Researcher: This site on a GNAT family acetyltransferase from Ruegeria mixes nonpolar side chains with charged groups and exposed backbone. A binder has to cover the greasy parts while satisfying the polar groups it takes away from water. Ours is a nanobody, numbered sequentially rather than by an antibody scheme.

Target: MSTIRRACPADAAPLAALSIEIWLATYVKHGVRADYADYVLTTFTPTAMEALIAAPASTVLVADCAEGIGGYLHLRHDSPAPAGNAQVEIDKLYVQPRHQAAGLGRALLQAGLAGLPPGTPAWLMVSSENDRALRFYRGRGFAHVGDTHFRLNENAYLNHVFQIKAGA

Starting nanobody: ELQLVESGGGLVQAGGSLTVSCAASGRTDGILAMGWSRQAPGKERELVAVIYLGGSTYYADTVKGRFTISRDNAKNTLYLQMNSLKPEDTAMYYCAALVNRPVLEHYWGQGTQVTVSG

The predicted pose of the binder on its target:
């Protein structure tokens, strides 16, 4: 089965690879365009993941599976939401598709929020086209508090801003 | 170990003001944020205000505009300035610290009583 633990520096390369896998699987529907490729290859690097793991205002939890990391959660503390009043950002909750039915996303989310004082609001963005994530977060008690856009070059992609209170 | 000690509670008339403070000592490395929660008799603990290392703040809707959280890094002390107090603000006020070391956890002080009469 899987174990939730804090990420360590040795996880940086696996996490970068996982992030590329999940981002492409989630957002790329009609082939990998050059701008998508450039985005993932410049954003999800071992150096970038090392920085997230080491940052004092950052919490990275990983889910260990039989042969490697099956998912991870990144919380960014002191990250004001573009809507609502939360200051803790759920920046990434990435789980391999084969582990999603096993409740790994719920386990990572619960573990990440467990350290926060009860009532602490946390926020995230979900693409308006990501129906699975929308169902998942609404099912976990997240409330839609506003909208924003993810921008990649000349394109803007509508994202919903959701909020939850830890321990509530 | 990290220790949080609150002070400054007391009795105040409705409409009045009061400042509570929290001194942090011991192992203070790894603190990401400090804040205040409160618990009235028979109610669950409610998060009131938080201040993060970078200076961003959170306030519960019930206190927004009336309460101000601040931190004096030189004295390692957290403050909550409470203005326009209402009887509904009567509670035990607890200092909290959010620590990312080695895991994300939060710690509480012993509390200080604030009572708003009238």
């Amino acid at each position: 089965m899987s174990t939730i633990r804090r990420a360590c520096p040795a996880d940086a390369a696996p996490l970068a690879a996982l992030s590329i896998e999940i981002w492409l699987a989630t957002y790329v529907k009609h082939g990998v365009r050059a701008d998508y490729a450039d985005y993932v290859l410049t954003t999800f690097t071992p150096t970038a993941m090392e920085a997230l793991i080491a940052a004092p205002a950052s919490t990275v939890l990983v889910a260990d599976c039989a042969e490697g990391i099956g998912g991870y959660l990144h919380l960014r503390h002191d990250s004001p939401a573009p809507a609502g009043n939360a200051q803790v950002e759920i920046d990434k909750l990435y789980v391999q598709p084969r582990h999603q039915a096993a409740g790994l996303g719920r386990a990572l989310l619960q573990a990440g929020l467990a350290g926060l004082p009860p009532g602490t609001p946390a926020w995230l963005m979900v693409s308006s086209e990501n129906d699975r994530a929308l169902r998942f977060y609404r099912g976990r008690g997240f409330a839609h508090v506003g909208d924003t856009h993810f921008r990649l070059n000349e394109n803007a992609y509508l994202n919903h801003v959701f909020q939850i209170k830890a321990g509530a | 170990e990290l220790q949080l000690v609150e002070s400054g509670g007391g009795l105040v008339q409705a409409g009045g003001s009061l400042t509570v403070s929290c001194a942090a000592s011991g192992r203070t490395d790894g603190i990401l944020a400090m804040g205040w929660s409160r618990q009235a008799p028979g109610k669950e603990r409610e998060l009131v205000a938080v201040i993060y290392l970078g200076g961003s703040t959170y306030y519960a809707d019930t206190v927004k505009g009336r309460f101000t959280i601040s931190r004096d890094n030189a004295k390692n002390t957290l403050y909550l300035q409470m203005n326009s107090l209402k009887p509904e603000d009567t509670a035990m006020y607890y200092c909290a610290a959010l620590v990312n070391r080695p895991v994300l956890e939060h710690y509480w002080g012993q509390g200080t009583q604030v009572t708003v009469s009238g």

Modeller: All structures and binding effects here are computed estimates that only experiments could confirm.

Researcher: In the binder's CDR3, H106 hydrogen-bonds to the backbone of target G115 and L116 and rests against L116 and P117. Would H106T be preferred over the starting design?

Modeller: Yes, it is predicted to bind better. Threonine bonds to the G115 backbone and keeps the P117 contact, so a compact polar group may fit more easily here. This mutant becomes the baseline.

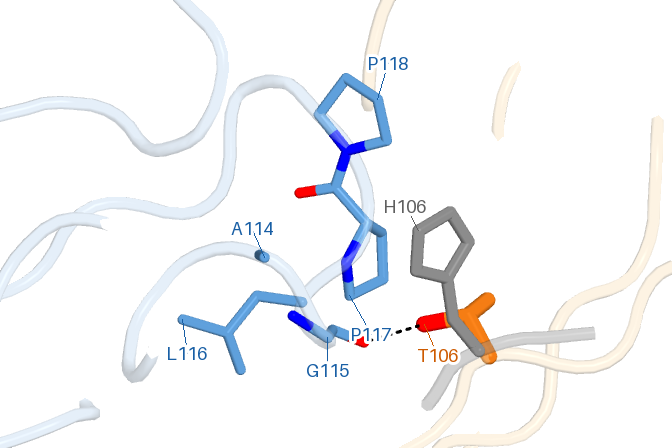
H106T, with the old side chain gray, the new one orange, and target residues including G115, L116 and P117 blue. These views use one predicted model apiece and draw its polar contacts as dashes; only those that persist from model to model count as bonds in the text.

Researcher: N100 in CDR3 bonds to the backbone of target P56 and S58. Does N100W raise, lower or preserve binding?

Modeller: It lowers predicted binding sharply. No reliable pose emerges, but a bulky indole probably cannot reproduce the small amide's bonds.

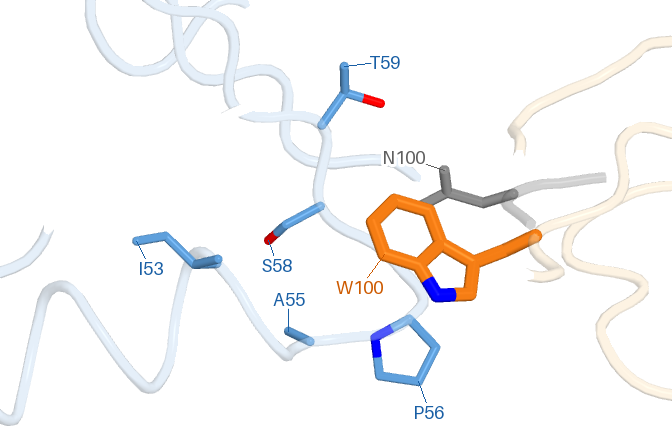
N100W laid onto the earlier pose, near target P56, S58 and T59.

Researcher: S56 in CDR2 hydrogen-bonds to target D78 and Q87. Is S56R a gain-of-affinity mutation?

Modeller: No, computed affinity falls steeply, and the binder's placement is uncertain. Although arginine complements the charge of D78, it may be too long for serine's spot.

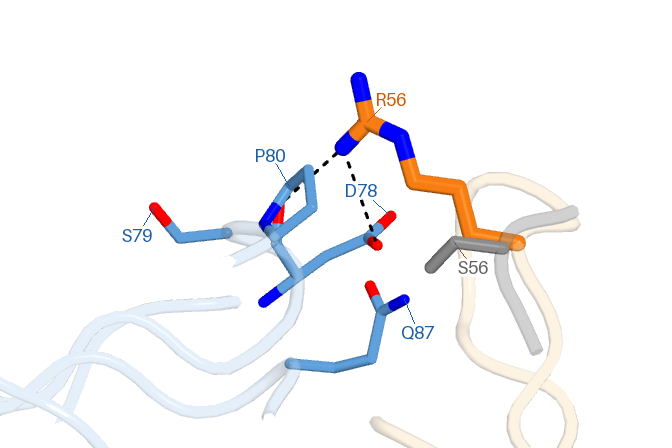
S56R beside target D78, P80 and Q87.

Researcher: In CDR3, L104 lies against target H77, G115 and L116, while E105 only grazes G115. Does L104D with E105L make a weaker or stronger partner?

Modeller: Much weaker, the prediction suggests, with no dependable pose. Burying a carboxylate where leucine sat is a plausible cost, though the two mutations cannot be separated.

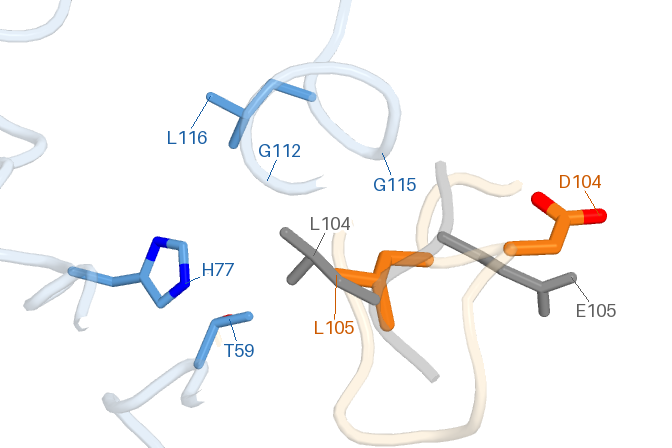
L104D and E105L overlaid on the earlier pose, near target H77, G115 and L116.

Researcher: Y52 in CDR2 leans on target D78 and Q87. Is binding worse or better with Y52N?

Modeller: Far worse, as modelled. The complex is poorly defined; asparagine presumably cannot cover the surface that the ring does.

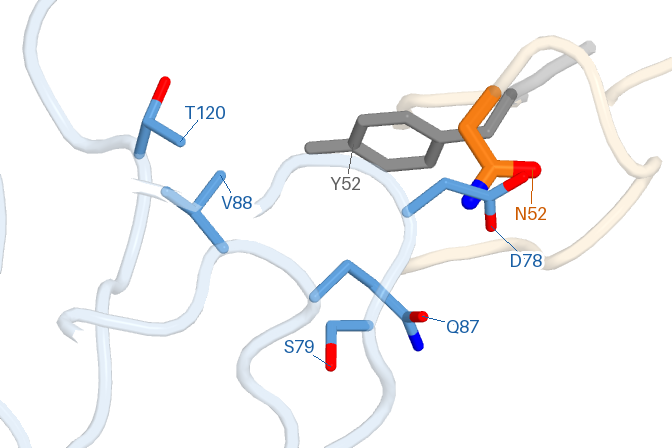
Y52N placed on the earlier pose, with target D78, Q87 and V88.

Researcher: P102 in CDR3 bonds through its backbone to target R6. Would P102T be preferred over the baseline?

Modeller: Yes, it is expected to bind far better, and it is carried forward. Threonine itself only brushes R6, but the backbone of binder R101 now bonds to that arginine, and binder N100 gains bonds to target R6 and T59. Removing proline's constraint may let its neighbours settle into place.

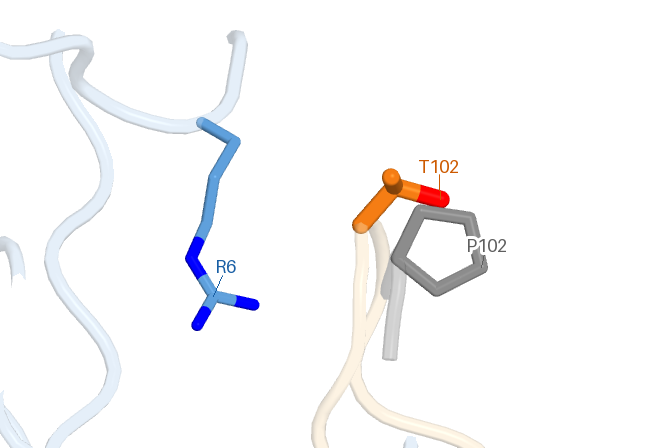
P102T next to target R6.

Researcher: Binder L104 still contacts target H77, G115 and L116, while T106 bonds to G115 and touches P117. What does L104N with T106V do to binding?

Modeller: It greatly lowers predicted binding. N104 bonds to target R6 and T59, and V106 keeps only P117. Binder L98, N100 and W108 also lose contacts. The new bonds apparently fail to repay these losses, but this pair cannot apportion the blame.

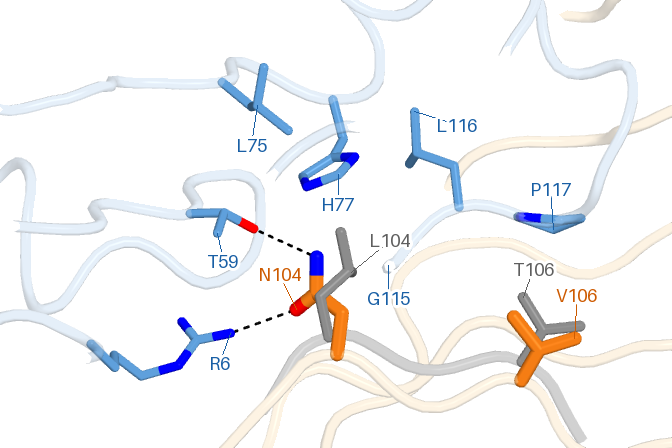
L104N and T106V among target R6, T59, G115 and P117.

Researcher: Binder Y52 now covers target D78, Q87 and V88. Does Y52E gain affinity?

Modeller: No, modelled affinity drops heavily, leaving no trustworthy pose. Glutamate gives up the ring and probably adds repulsion from D78.

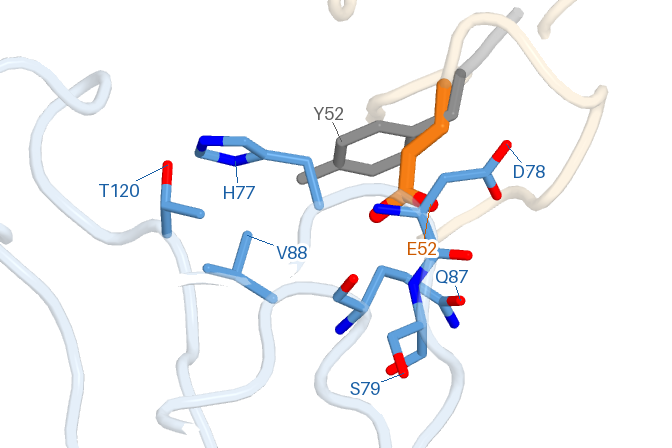
Y52E superimposed on the earlier pose, near target D78, Q87 and V88.

Researcher: L32 in CDR1 sits against target A57 and H77. Is the L32R mutant a weaker or stronger partner?

Modeller: Far weaker, by prediction. Its placement is unresolved, but a long, charged side chain likely suits this close contact poorly.

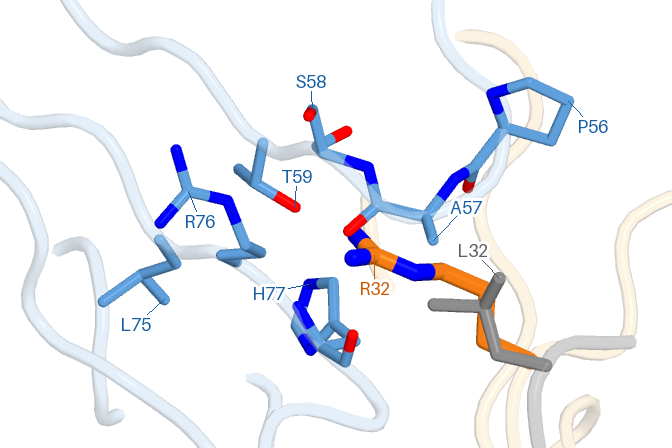
L32R laid onto the earlier pose, beside target A57 and H77.

Researcher: Y58 in CDR2 rests on target N85 and P121. Is binding worse or better with Y58R?

Modeller: Much worse, as computed. Arginine contacts N85 and Q87 and bonds to the N85 backbone, but leaves P121. Bonds from binder G54 to target D78 and binder N100 to target T59 also disappear. The ring's contact with proline may steady the wider interface.

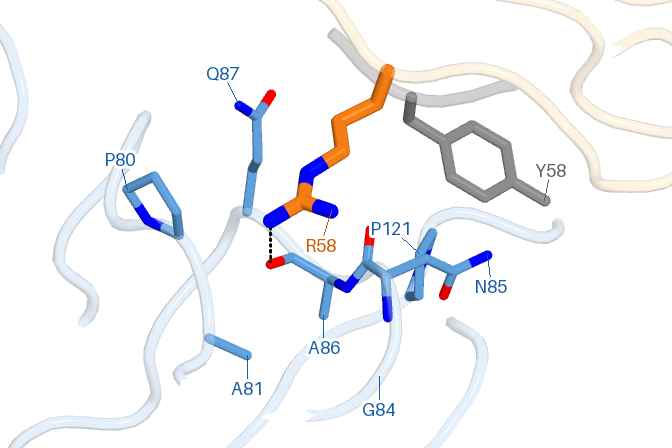
Y58R with target N85, Q87 and P121.

Researcher: T57 in CDR2 bonds through its backbone to target Q87, and binder L104 meets target H77, G115 and L116. Would T57I with L104W be preferred?

Modeller: No, the baseline is predicted to bind better. I57 keeps the backbone bond, while W104 retains leucine's partners, adds target T59 and L75, and bonds to the backbone of target G112. These richer contacts do not explain the decline, and neither mutation is isolated.

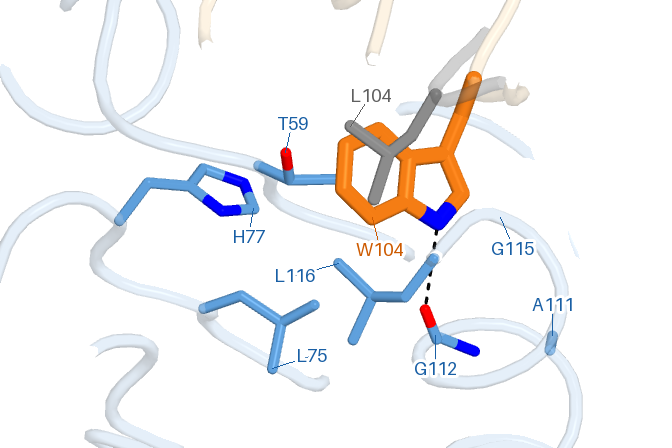
L104W amid target T59, L75, H77, G112 and L116.

Researcher: Binder N100 bonds to target R6 and T59 and to the backbone of P56 and S58. Does N100L raise, lower or preserve binding?

Modeller: It lowers expected binding greatly. Leucine touches R6 and T59 but makes none of those bonds. Since its size is similar, the amide's polarity seems to be what matters.

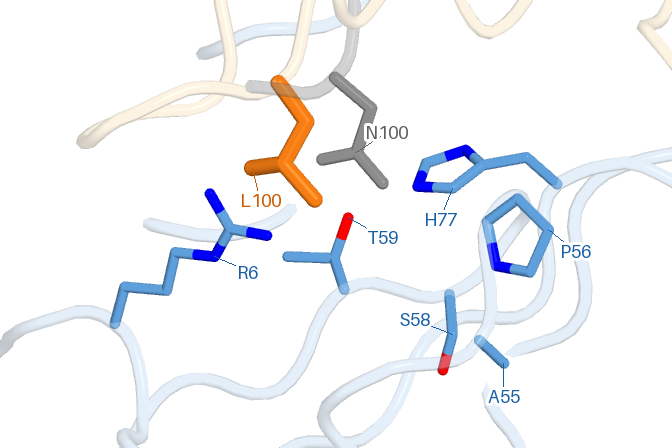
N100L near target R6, P56, S58 and T59.

Researcher: Binder S56 bonds to target D78 and Q87. Is S56L a gain-of-affinity mutation?

Modeller: No, it reduces predicted affinity. Leucine lies against target D78, P80 and Q87 without bonding. Taken with the arginine result, this suggests a preference for a small hydroxyl side chain.

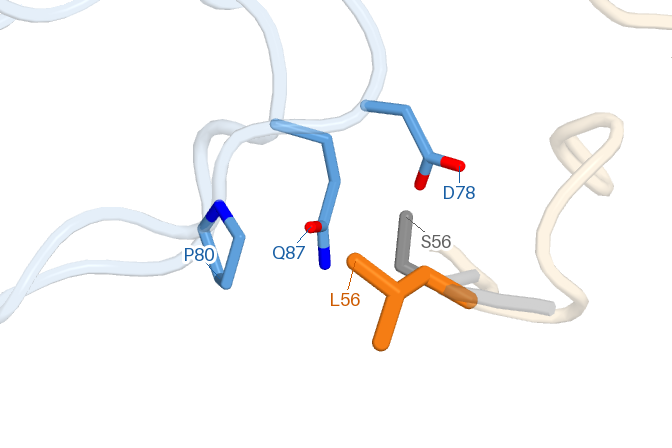
S56L against target D78, P80 and Q87.

Researcher: Binder L104 nestles against target H77, G115 and L116. Does L104N alone make a weaker or stronger partner?

Modeller: Much weaker, it appears from the prediction. N104 bonds to target T59, while binder N100 loses its bond there. Binder T106 loses its backbone bond to target G115, and binder W108 leaves target P117. This mutation suffices for a large loss without T106V, probably because leucine's nonpolar packing anchors the loop.

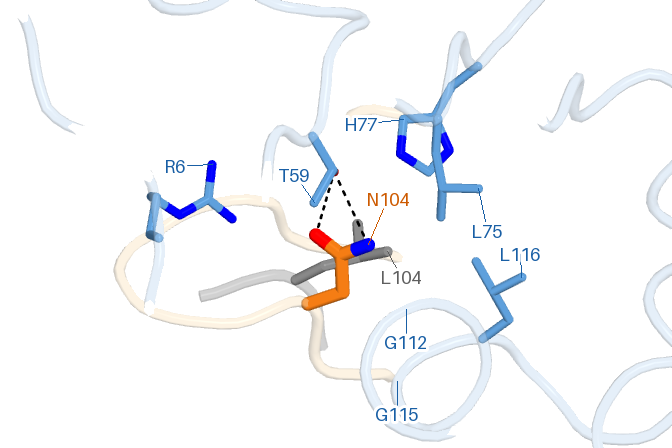
L104N among target T59, H77, G115 and L116.

Researcher: G55 in CDR2 scarcely reaches target D78. Is binding worse or better with G55S?

Modeller: Neither; predicted binding is about the same. Serine also just skims D78, so it probably contributes little. The baseline keeps glycine.

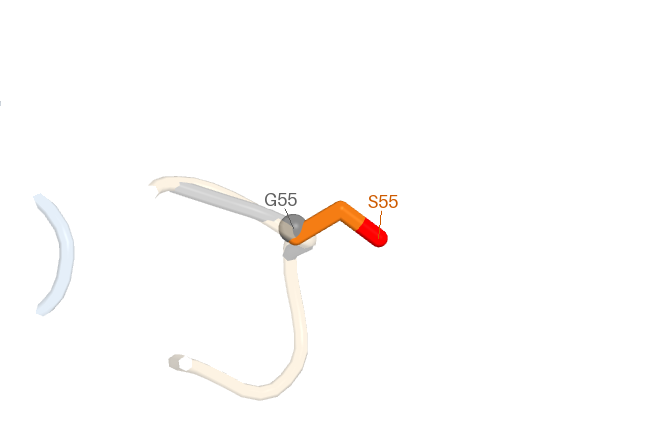
G55S, with no target residue close enough to be drawn.

Researcher: Binder Y52 covers target D78, Q87 and V88, and L98 in CDR3 contacts target L116. Would Y52L with L98H be preferred?

Modeller: No, the baseline is expected to bind far better, and the mutant has no convincing pose. Losing the ring would fit the other Y52 results, but a more polar residue beside L116 could also hurt.

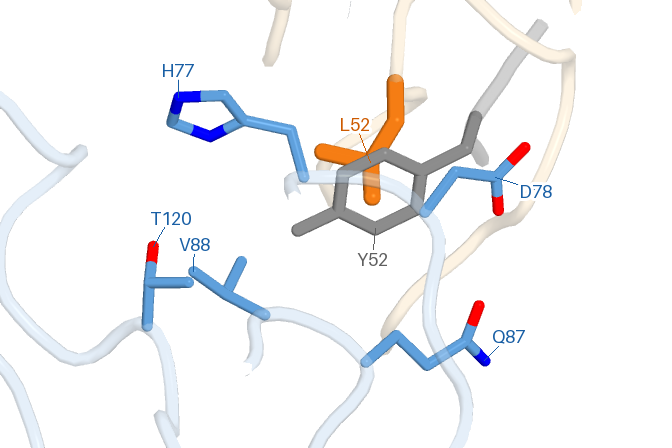
Y52L near target D78, Q87 and V88.

Researcher: Binder Y58 touches target N85 and P121, while binder T106 bonds to target G115 and meets P117. How does Y58Q with T106G affect binding?

Modeller: It lowers computed binding severely, and no arrangement is reliable. The lost ring, the lost hydroxyl or a looser backbone could each contribute.

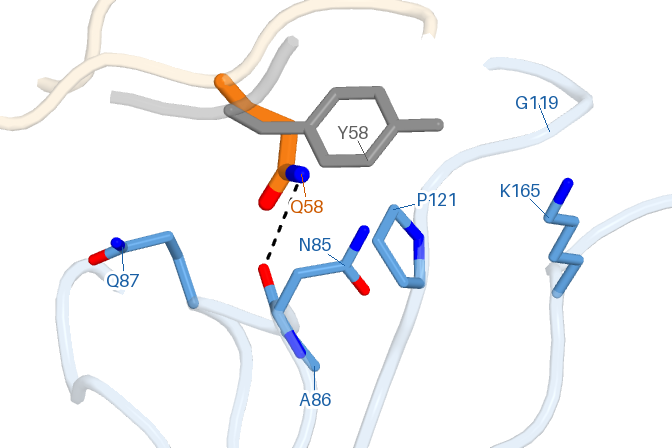
Y58Q beside target N85, Q87 and P121.

Researcher: In CDR3, R101 bonds through its backbone to target R6, which binder V103 hardly contacts. Does R101G with V103L gain affinity?

Modeller: Yes, predicted affinity improves, and both are kept. G101 preserves the backbone bond, and L103 reaches target I4 and R5. Binder Y52 and L98 gain contact with target H77, and binder L53 with target P56, although N100 loses its bonds to R6 and P56. Leucine's reach, glycine's flexibility or both may be responsible.

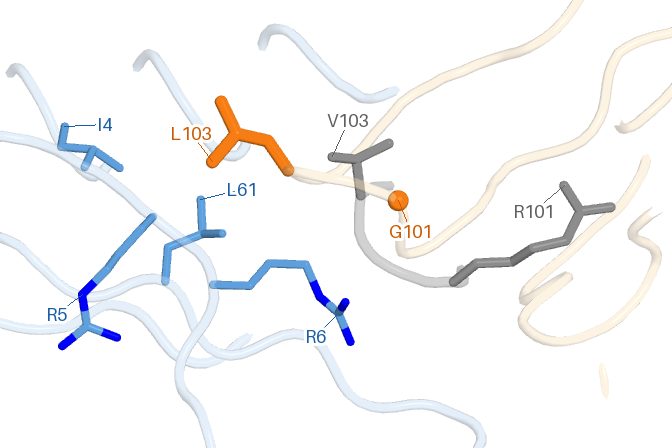
V103L and R101G with target I4, R5, R6 and L61.

Researcher: Which design ranks highest overall?

Modeller: The one carrying R101G, P102T, V103L and H106T. It is predicted to bind far better than the start, with a confidently modelled interface.

Final nanobody: ELQLVESGGGLVQAGGSLTVSCAASGRTDGILAMGWSRQAPGKERELVAVIYLGGSTYYADTVKGRFTISRDNAKNTLYLQMNSLKPEDTAMYYCAALVNGTLLETYWGQGTQVTVSG

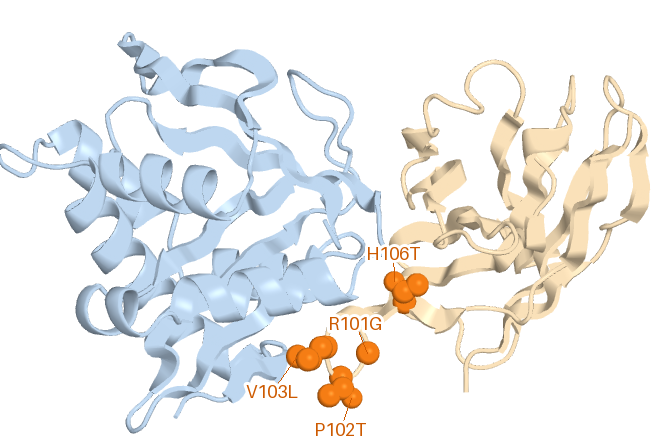
The final complex, with the target pale blue, the binder pale orange, and side chains that differ from the start as orange spheres.

Researcher: What does this target want from a binder?

Modeller: The predictions favor leucines at binder positions 32 and 104 around target H77, with tyrosines at 52, over target D78, Q87 and V88, and at 58, against target N85 and P121. Small polar side chains supply hydrogen bonds: serine at 56 to target D78 and Q87, asparagine at 100 to target S58 and T59, and threonine at 106 to the target's G115 backbone. Near target I4 to R6, they favor threonine over proline at 102, with glycine at 101 and leucine at 103 as a pair.

They disfavor arginine at 32, polar replacements for leucine at 104, losing either tyrosine ring, and bulky or greasy side chains at 56 and 100. Added contacts alone do not guarantee better predicted binding.